Mutating a nanobody against a ribonuclease P protein

The target was the protein component of ribonuclease P, the enzyme that trims the 5′ leader from precursor tRNA, from a Chromatiales bacterium. The site lay across beta strands and neighbouring helices and loops, a hydrophobic patch bordered by basic side chains.

Target sequence: MPSLAFTRAQRLLKPEQFTRVFRTGRRRGDACFTVIATSGPGPSARLGLAVSKKVSKSAVQRNRIKRLVRESFRKHGADYGKLDIVVMARPGAAGCDNAALTNSIDTLLERTARLCDASRSS

Starting nanobody: EVQLVESGGGLVQAGGSLRLSCVASGISDSDEYNAWYRQPPGNERDWVATILDERLFYADSVKGRFTVSRDNAKNTLYLQMNSLEPEDTATYYCWDIIDGIWGQGTLVTVSS

Predicted complex (target, then binder):
């Protein structure tokens, strides 16, 4: 049974990990999020998150957004292959309900993963 | 549309200091998601520093000498450069991480 957990090994934490994704990654975005992803070295996908106080001054709101992103990654991360992924919330995310945020992040993660996969196929 | 304009570059002797500014114009969602890069003459752009929300990251070559800061009231990102060396000679760029937008650059020349 595949694990749906989000472990420490699946997190981007180090500066060089973020820098590499930002410099080399493919971008997709909407009003709620920007997603940047590139090929990673590990056996599975890894996730980095940023939800700044400019998105919302409410810690409750920022934690809600982070939880929804992590939940999407937990549910679908095995489908993305070996990607390093950074998700950054935009101000529009604070105005979205849970269903809208979930739909946004699920769609963006899938599209970004396909974009990274297509570049390897060409 | 966001535009980034760097300033503060110039000629300085080794051991000196400079402060670079990066002013963002237009509406920016990502004031807290920026990086500084530099391009030495005849070389590719090298990463210098990143501000990612409250997290500050520095390249090993500049740790302890360079400091990133921000003045939110002026929508300005700063790079304070101390103990400058000739190897720091480069065009310095700020970069908006969200939209992938570069400024035009400001030249720093460090003479021995």
């Amino acid at each position: 049974m595949p694990s749906l957990a989000f472990t420490r090994a699946q997190r981007l934490l180090k500066p060089e990990q973020f820098t590499r994704v930002f410099r080399t990654g493919r971008r997709r975005g909407d009003a709620c999020f920007t997603v940047i992803a590139t090929s990673g070295p590990g056996p599975s996908a890894r996730l980095g998150l940023a939800v700044s106080k400019k998105v919302s001054k409410s810690a409750v709101q920022r934690n809600r957004i982070k939880r929804l992103v992590r939940e999407s990654f937990r549910k679908h991360g095995a489908d993305y292959g070996k990607l390093d992924i950074v998700v950054m919330a935009r101000p529009g995310a604070a105005g979205c309900d849970n269903a809208a945020l979930t739909n946004s992040i699920d769609t963006l993660l899938e599209r970004t993963a396909r974009l990274c996969d297509a570049s390897r196929s060409s | 549309e966001v535009q980034l304009v760097e300033s503060g570059g110039g000629l300085v002797q080794a051991g000196g200091s400079l402060r670079l500014s990066c002013v963002a114009s237009g509406i920016s969602d990502s004031d807290e998601y920026n990086a500084w890069y530099r391009q030495p003459p005849g070389n590719e752009r090298d990463w210098v520093a990143t501000i990612l929300d409250e997290r500050l990251f520095y390249a090993d070559s500049v740790k302890g000498r360079f400091t990133v800061s921000r003045d939110n009231a002026k929508n300005t990102l700063y790079l304070q450069m101390n103990s400058l060396e000739p190897e720091d000679t480069a065009t310095y760029y700020c970069w908006d991480i969200i939209d992938g937008i570069w400024g035009q650059g400001t030249l720093v020349t460090v003479s021995s």

All structures and binding effects here were inferred by computation rather than observed. Residues are numbered sequentially along each chain, not by an antibody scheme.

On the target, F18 and F22 from a helix and A50 and M88 from the strands formed the patch, with R27, K53, K54 and R90 around it. The starting nanobody covered it with Y33 from CDR1, L52 and F57 from CDR2, and W95, I97 and I98 from CDR3.

The first candidate combined Y33W and I97P, and was predicted to bind far less strongly than the starting design. Y33 had packed against target A50, S52 and M88 and hydrogen bonded to the backbone of the first two, while I97 lay on target F22 and M88 and bonded through its backbone to R27. No reliable pose emerged. The bulkier indole or the restrictive proline could each have been responsible.

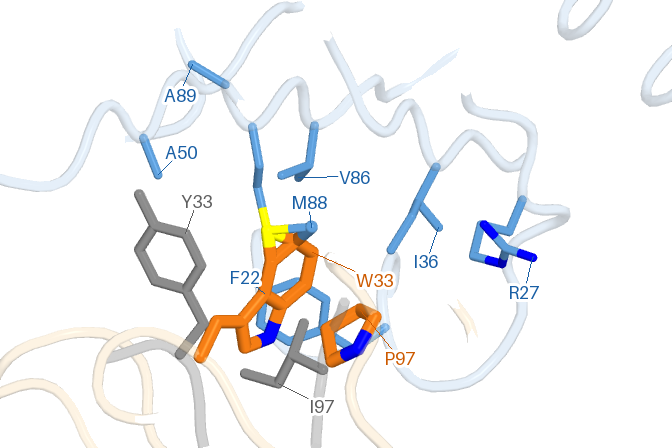
Y33W and I97P, old side chains in gray and new in orange, with target residues including F22, R27, A50 and M88 in blue. The close-ups each come from a single predicted structure, whose polar contacts are dashed; the discussion ignores those that don't recur across predictions.

S30D, in CDR1, seemed to hurt predicted binding. The serine had made no lasting contact with the target and the variant could not be placed with confidence, so the contacts left the loss unexplained.

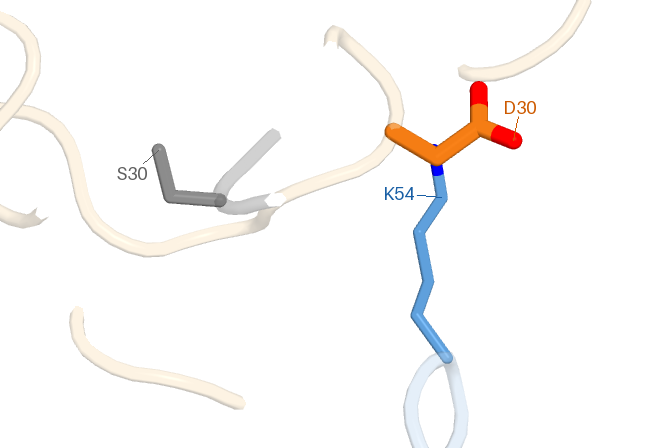
S30D laid onto the earlier pose, with target K54.

For D29E, the computed outcome was flat. Both acids formed a salt bridge from CDR1 to target R90, and the longer glutamate also reached P91, to no evident benefit. D29 stayed.

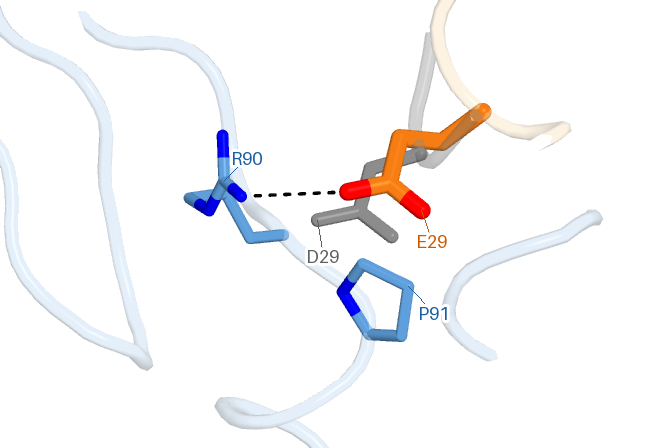
D29E with target R90 and P91.

With D53E and D99N together, the modelled interaction was strongly disfavoured. D53 in CDR2 had rested against target S52, and D99 in CDR3 had paired with target R90. Without a trustworthy pose, this candidate alone could not say whether the longer acid or the lost charge mattered.

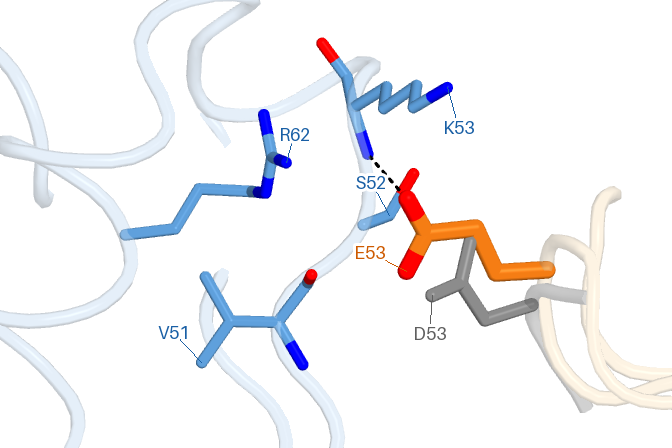
D53E with target V51, S52, K53 and R62.

The candidate carrying D53E and I97V was expected to bind less strongly than the current lead, still the starting design. Its placement was uncertain too. Valine might have covered target F22 and M88 less fully, though the shared D53E was also a suspect.

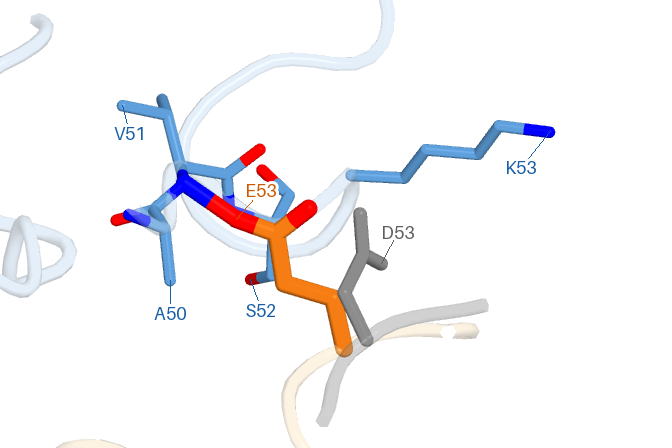
D53E with target A50, V51, S52 and K53.

Y33S with F57L appeared to hurt predicted binding badly, and gave no dependable pose. The pair removed the CDR1 ring lying on target A50, S52 and M88 and the CDR2 ring lying on target P15 and F18. Lost aromatic packing was a plausible cause, but it could not be assigned to either mutation.

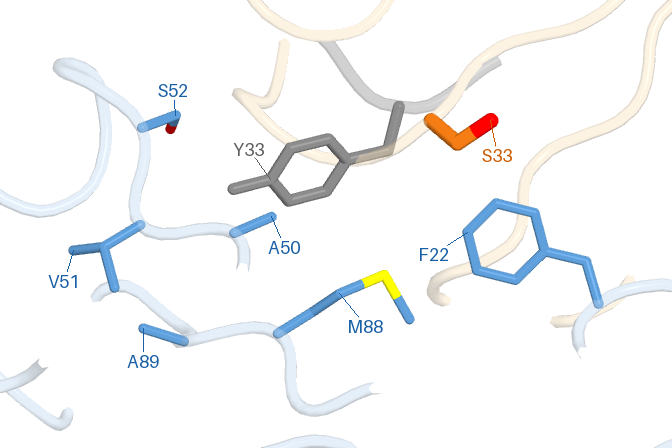
Y33S laid onto the earlier pose, with target residues including A50, S52 and M88.

D99N alone was computed to be positive for binding, and became the current lead. The salt bridge to target R90 gave way to an amide that only grazed R27 and R90. Framework W47 gained packing on target P15, while Y33 lost its bond to the backbone of target A50. These contacts did not readily explain the gain, but the salt bridge was evidently dispensable, and the earlier loss with D53E and D99N now pointed to D53E or the combination.

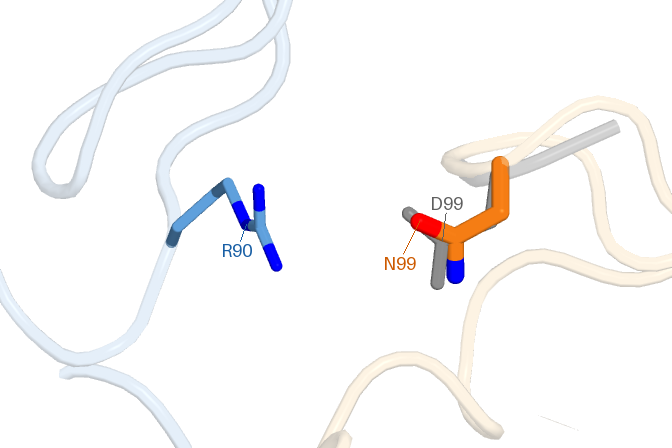
D99N with target R90.

Under T50G, in CDR2, the predicted interaction was heavily disfavoured. The threonine had only brushed target T19 and F22, yet the variant had no convincing pose. Glycine may have loosened the nanobody's own structure beside its contact residues.

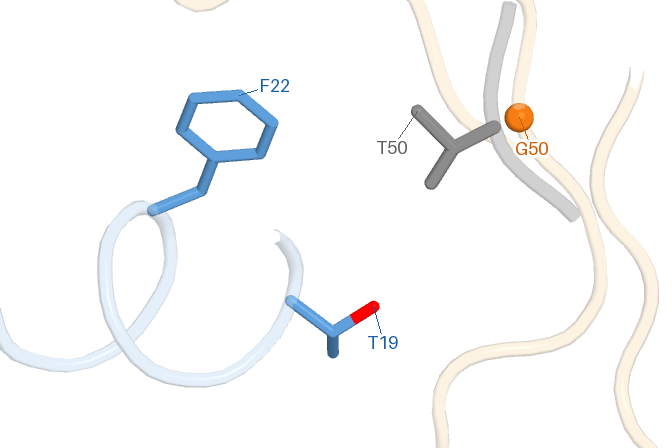
T50G laid onto the earlier pose, with target T19 and F22.

The I98H candidate was predicted to bind more strongly than the current lead, and replaced it. Isoleucine had simply packed against target T34 and M88. Histidine kept the M88 contact, leaned on R90 and hydrogen bonded to T34, while its backbone bonded to R27 and R90. A ring that can both pack and hydrogen bond probably suited this border between hydrophobic and polar surface. Elsewhere, binder W47 traded target P15 for F22 and R23, T50 settled onto target F22, and Y33 lost its hold on target S52.

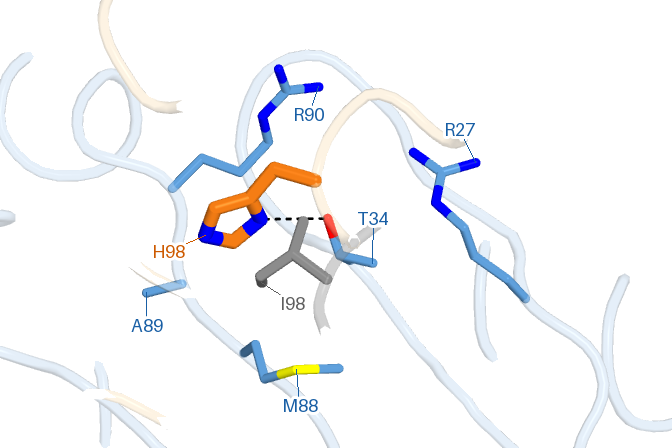
I98H with target R27, T34, M88, A89 and R90.

R55W, in CDR2, seemed to hurt greatly in the model. In the current lead the arginine lay against target F18, whereas tryptophan found no stable contact. Binder W47 came off target F22 and R23, and F57 came off F22. New contacts from binder S28, L52 and I97 apparently did not compensate, so a larger hydrophobic residue near the patch was no guarantee of better packing.

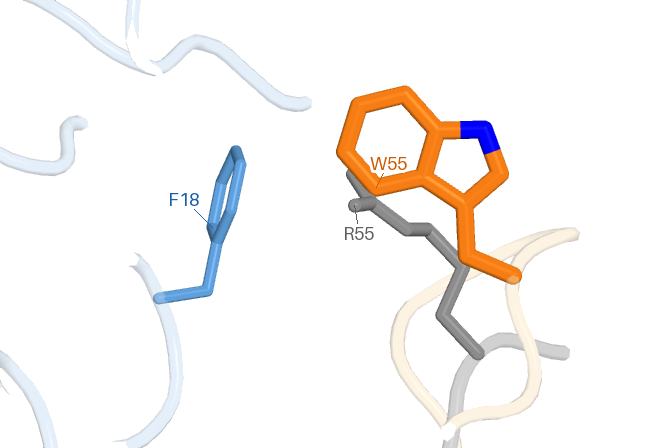
R55W with target F18.

For E32Y with N99A, the computed outcome was positive, and both were carried forward. In CDR1, glutamate had hydrogen bonded to target S52 and packed against K54, and tyrosine kept only the K54 contact. In CDR3, asparagine had by now found a hydrogen bond to target R90, while alanine merely skimmed R27. Target S52 was taken up by binder Y33 and D53, although binder L52 left target A50 and M88. That rearrangement may have helped, but neither mutation could be credited separately.

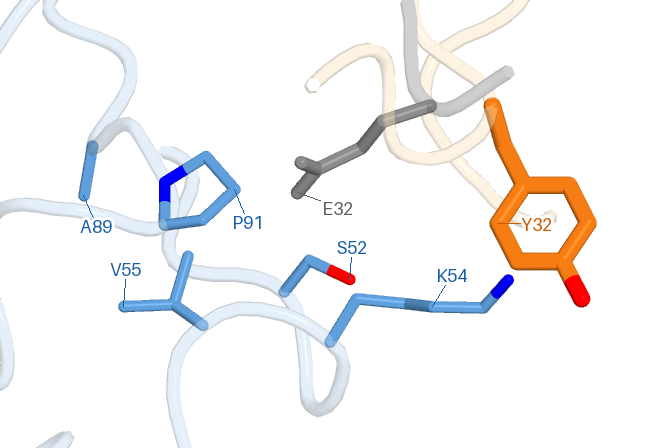
E32Y with target residues including S52, K54 and P91.

With D29L and H98D, the interaction was predicted to be strongly disfavoured, and no pose could be trusted. D29 had paired with target R90 and touched P91. H98 had engaged target R27, T34, M88, R90 and the backbone of A89. Leucine cannot form a salt bridge, and aspartate, although complementary in charge to the arginines, lacks the ring's packing surface, so either could have contributed.

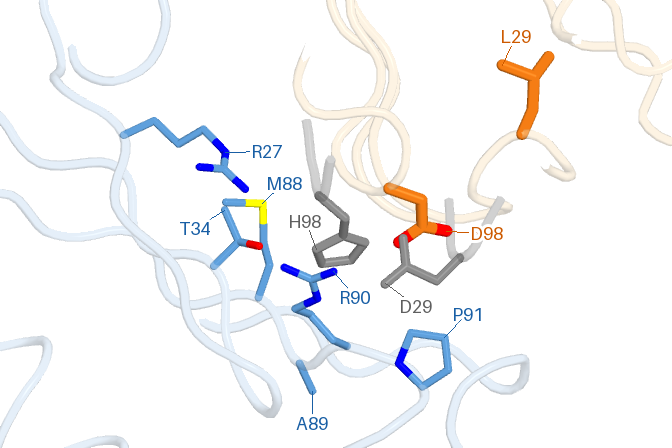
H98D and D29L laid onto the earlier pose, with target residues including R27, T34, M88 and R90.

The G100D candidate was expected to bind about as strongly as the current lead, and was not kept. Glycine in CDR3 had scarcely reached target R27, whereas aspartate packed against it and formed a salt bridge. The cost of desolvating the charges may have offset their attraction.

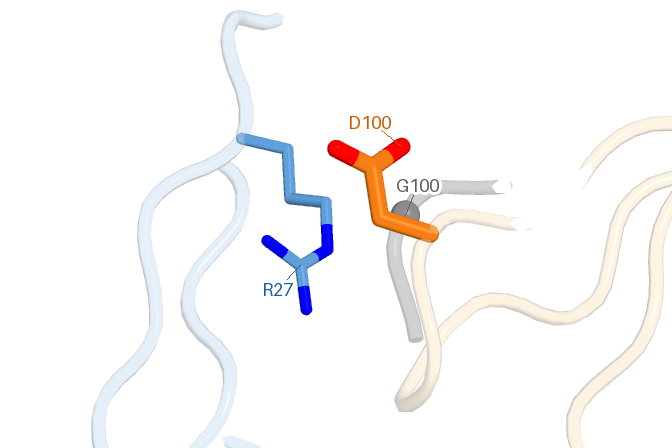
G100D with target R27.

L52P appeared to hurt modelled binding severely. The CDR2 leucine had sat on target F22, and proline made only glancing contact with target A50. Binder Y33 lost its packing on target S52 and W95 its packing on I36, while the bond to the backbone of target A89 passed from H98 to Y33. Proline probably both removed hydrophobic cover and disturbed the surrounding fit.

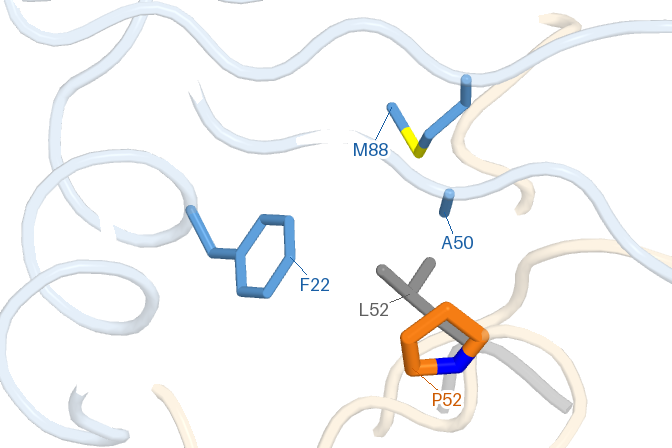
L52P with target F22, A50 and M88.

D31N combined with G100D was computed to be positive for binding, and became the current lead. D100 again packed and paired with target R27. In CDR1, D31 had been in faint contact with target K54, and N31 had no steady partner; binder F57 also left target P15. Since G100D alone had been flat, the gain seemed to need D31N, by itself or in combination, for reasons the contacts did not show.

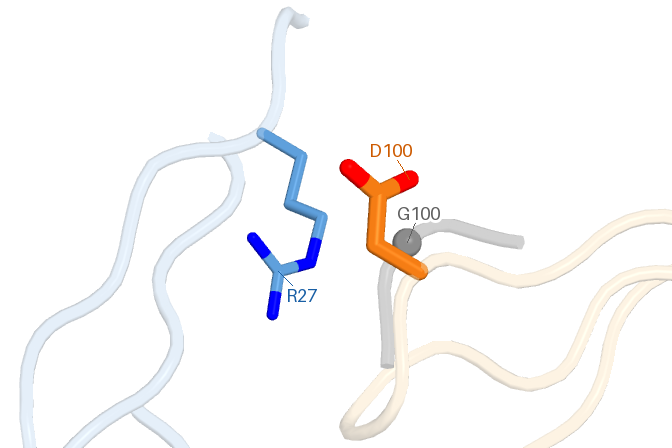
G100D beside target R27.

Under Y32R, the predicted interaction was disfavoured. By this stage the tyrosine lay across target S52, K54 and P91, and arginine retained only K54, although binder Y37 gained a bond to the backbone of target F22 and F57 regained P15. Losing the ring and placing a positive charge beside a lysine were both plausible costs.

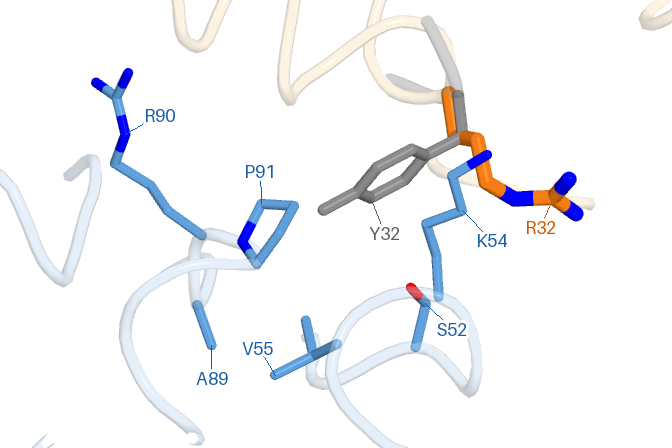
Y32R with target residues including S52, K54, R90 and P91.

The candidate with Y32E and D53E was predicted to bind less strongly than the current lead. E32 hydrogen bonded to target S52 and kept K54 but not P91. E53 exchanged aspartate's hydrogen bond to target S52 for packing there and a bond to the backbone of target K53. Binder F57 regained target P15, and D100 lost its salt bridge to R27. The result fitted a preference for the ring and the shorter acid, without separating them.

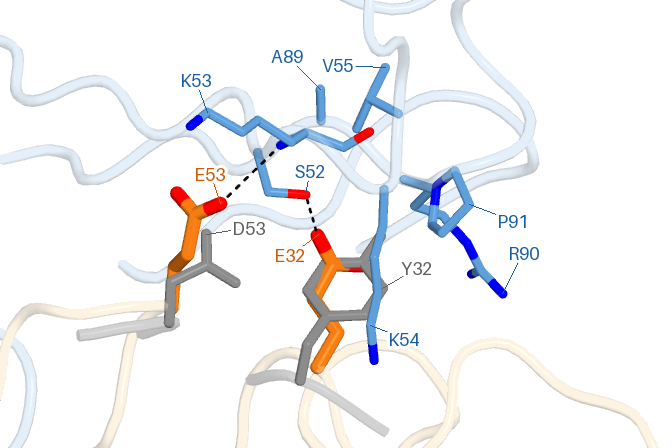
Y32E and D53E with target residues including S52, K53, K54 and P91.

T50E seemed to hurt computed binding a great deal. Threonine had packed against target F22, whereas glutamate hydrogen bonded to T19 and the pose shifted. Binder Y32 moved from target K54 and P91 to A50 and M88, Y33 lost A50, and D29 recovered its salt bridge to R90. Taken with T50G, this suggested that the position needed a small, uncharged side chain against the target's aromatic ring.

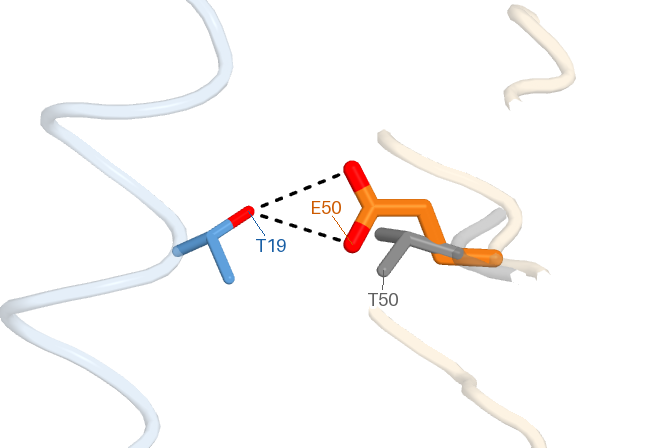
T50E with target T19, the old binder laid onto the new pose.

The best design overall carried D31N, E32Y, I98H, D99A (by way of D99N) and G100D. It was predicted to bind far better than the start, with a confidently modelled interface.

Final nanobody: EVQLVESGGGLVQAGGSLRLSCVASGISDSNYYNAWYRQPPGNERDWVATILDERLFYADSVKGRFTVSRDNAKNTLYLQMNSLEPEDTATYYCWDIHADIWGQGTLVTVSS

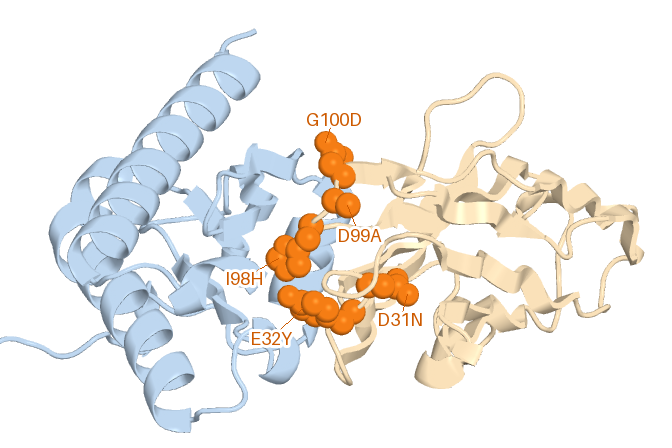
The final complex, with the target in pale blue, the nanobody in pale orange and side chains that differ from the start as orange spheres.

The predictions favoured a binder that covered the target helix around F18, T19 and F22 with uncharged, mostly hydrophobic side chains, here W47, T50, L52 and F57. They favoured tyrosines at binder positions 32 and 33, together spanning target A50, S52, K54, M88 and P91, with the short acid D53 bonding to S52 and either acid at position 29. On the strands, binder W95 and I97 supplied packing, and H98 combined packing with hydrogen bonds around target T34 and R90.

Charge pairing with the basic rim was a poor guide: neutral residues served at binder positions 31 and 99, and the salt bridge from D100 brought no predicted gain alone. The predictions argued against glycine or glutamate at binder position 50, proline at 52, tryptophan at 55, arginine at 32 and aspartate at 30. Less certainly, because these were tried only in pairs, they also argued against lengthening D53, putting leucine at 29, or replacing Y33, F57, I97 or H98.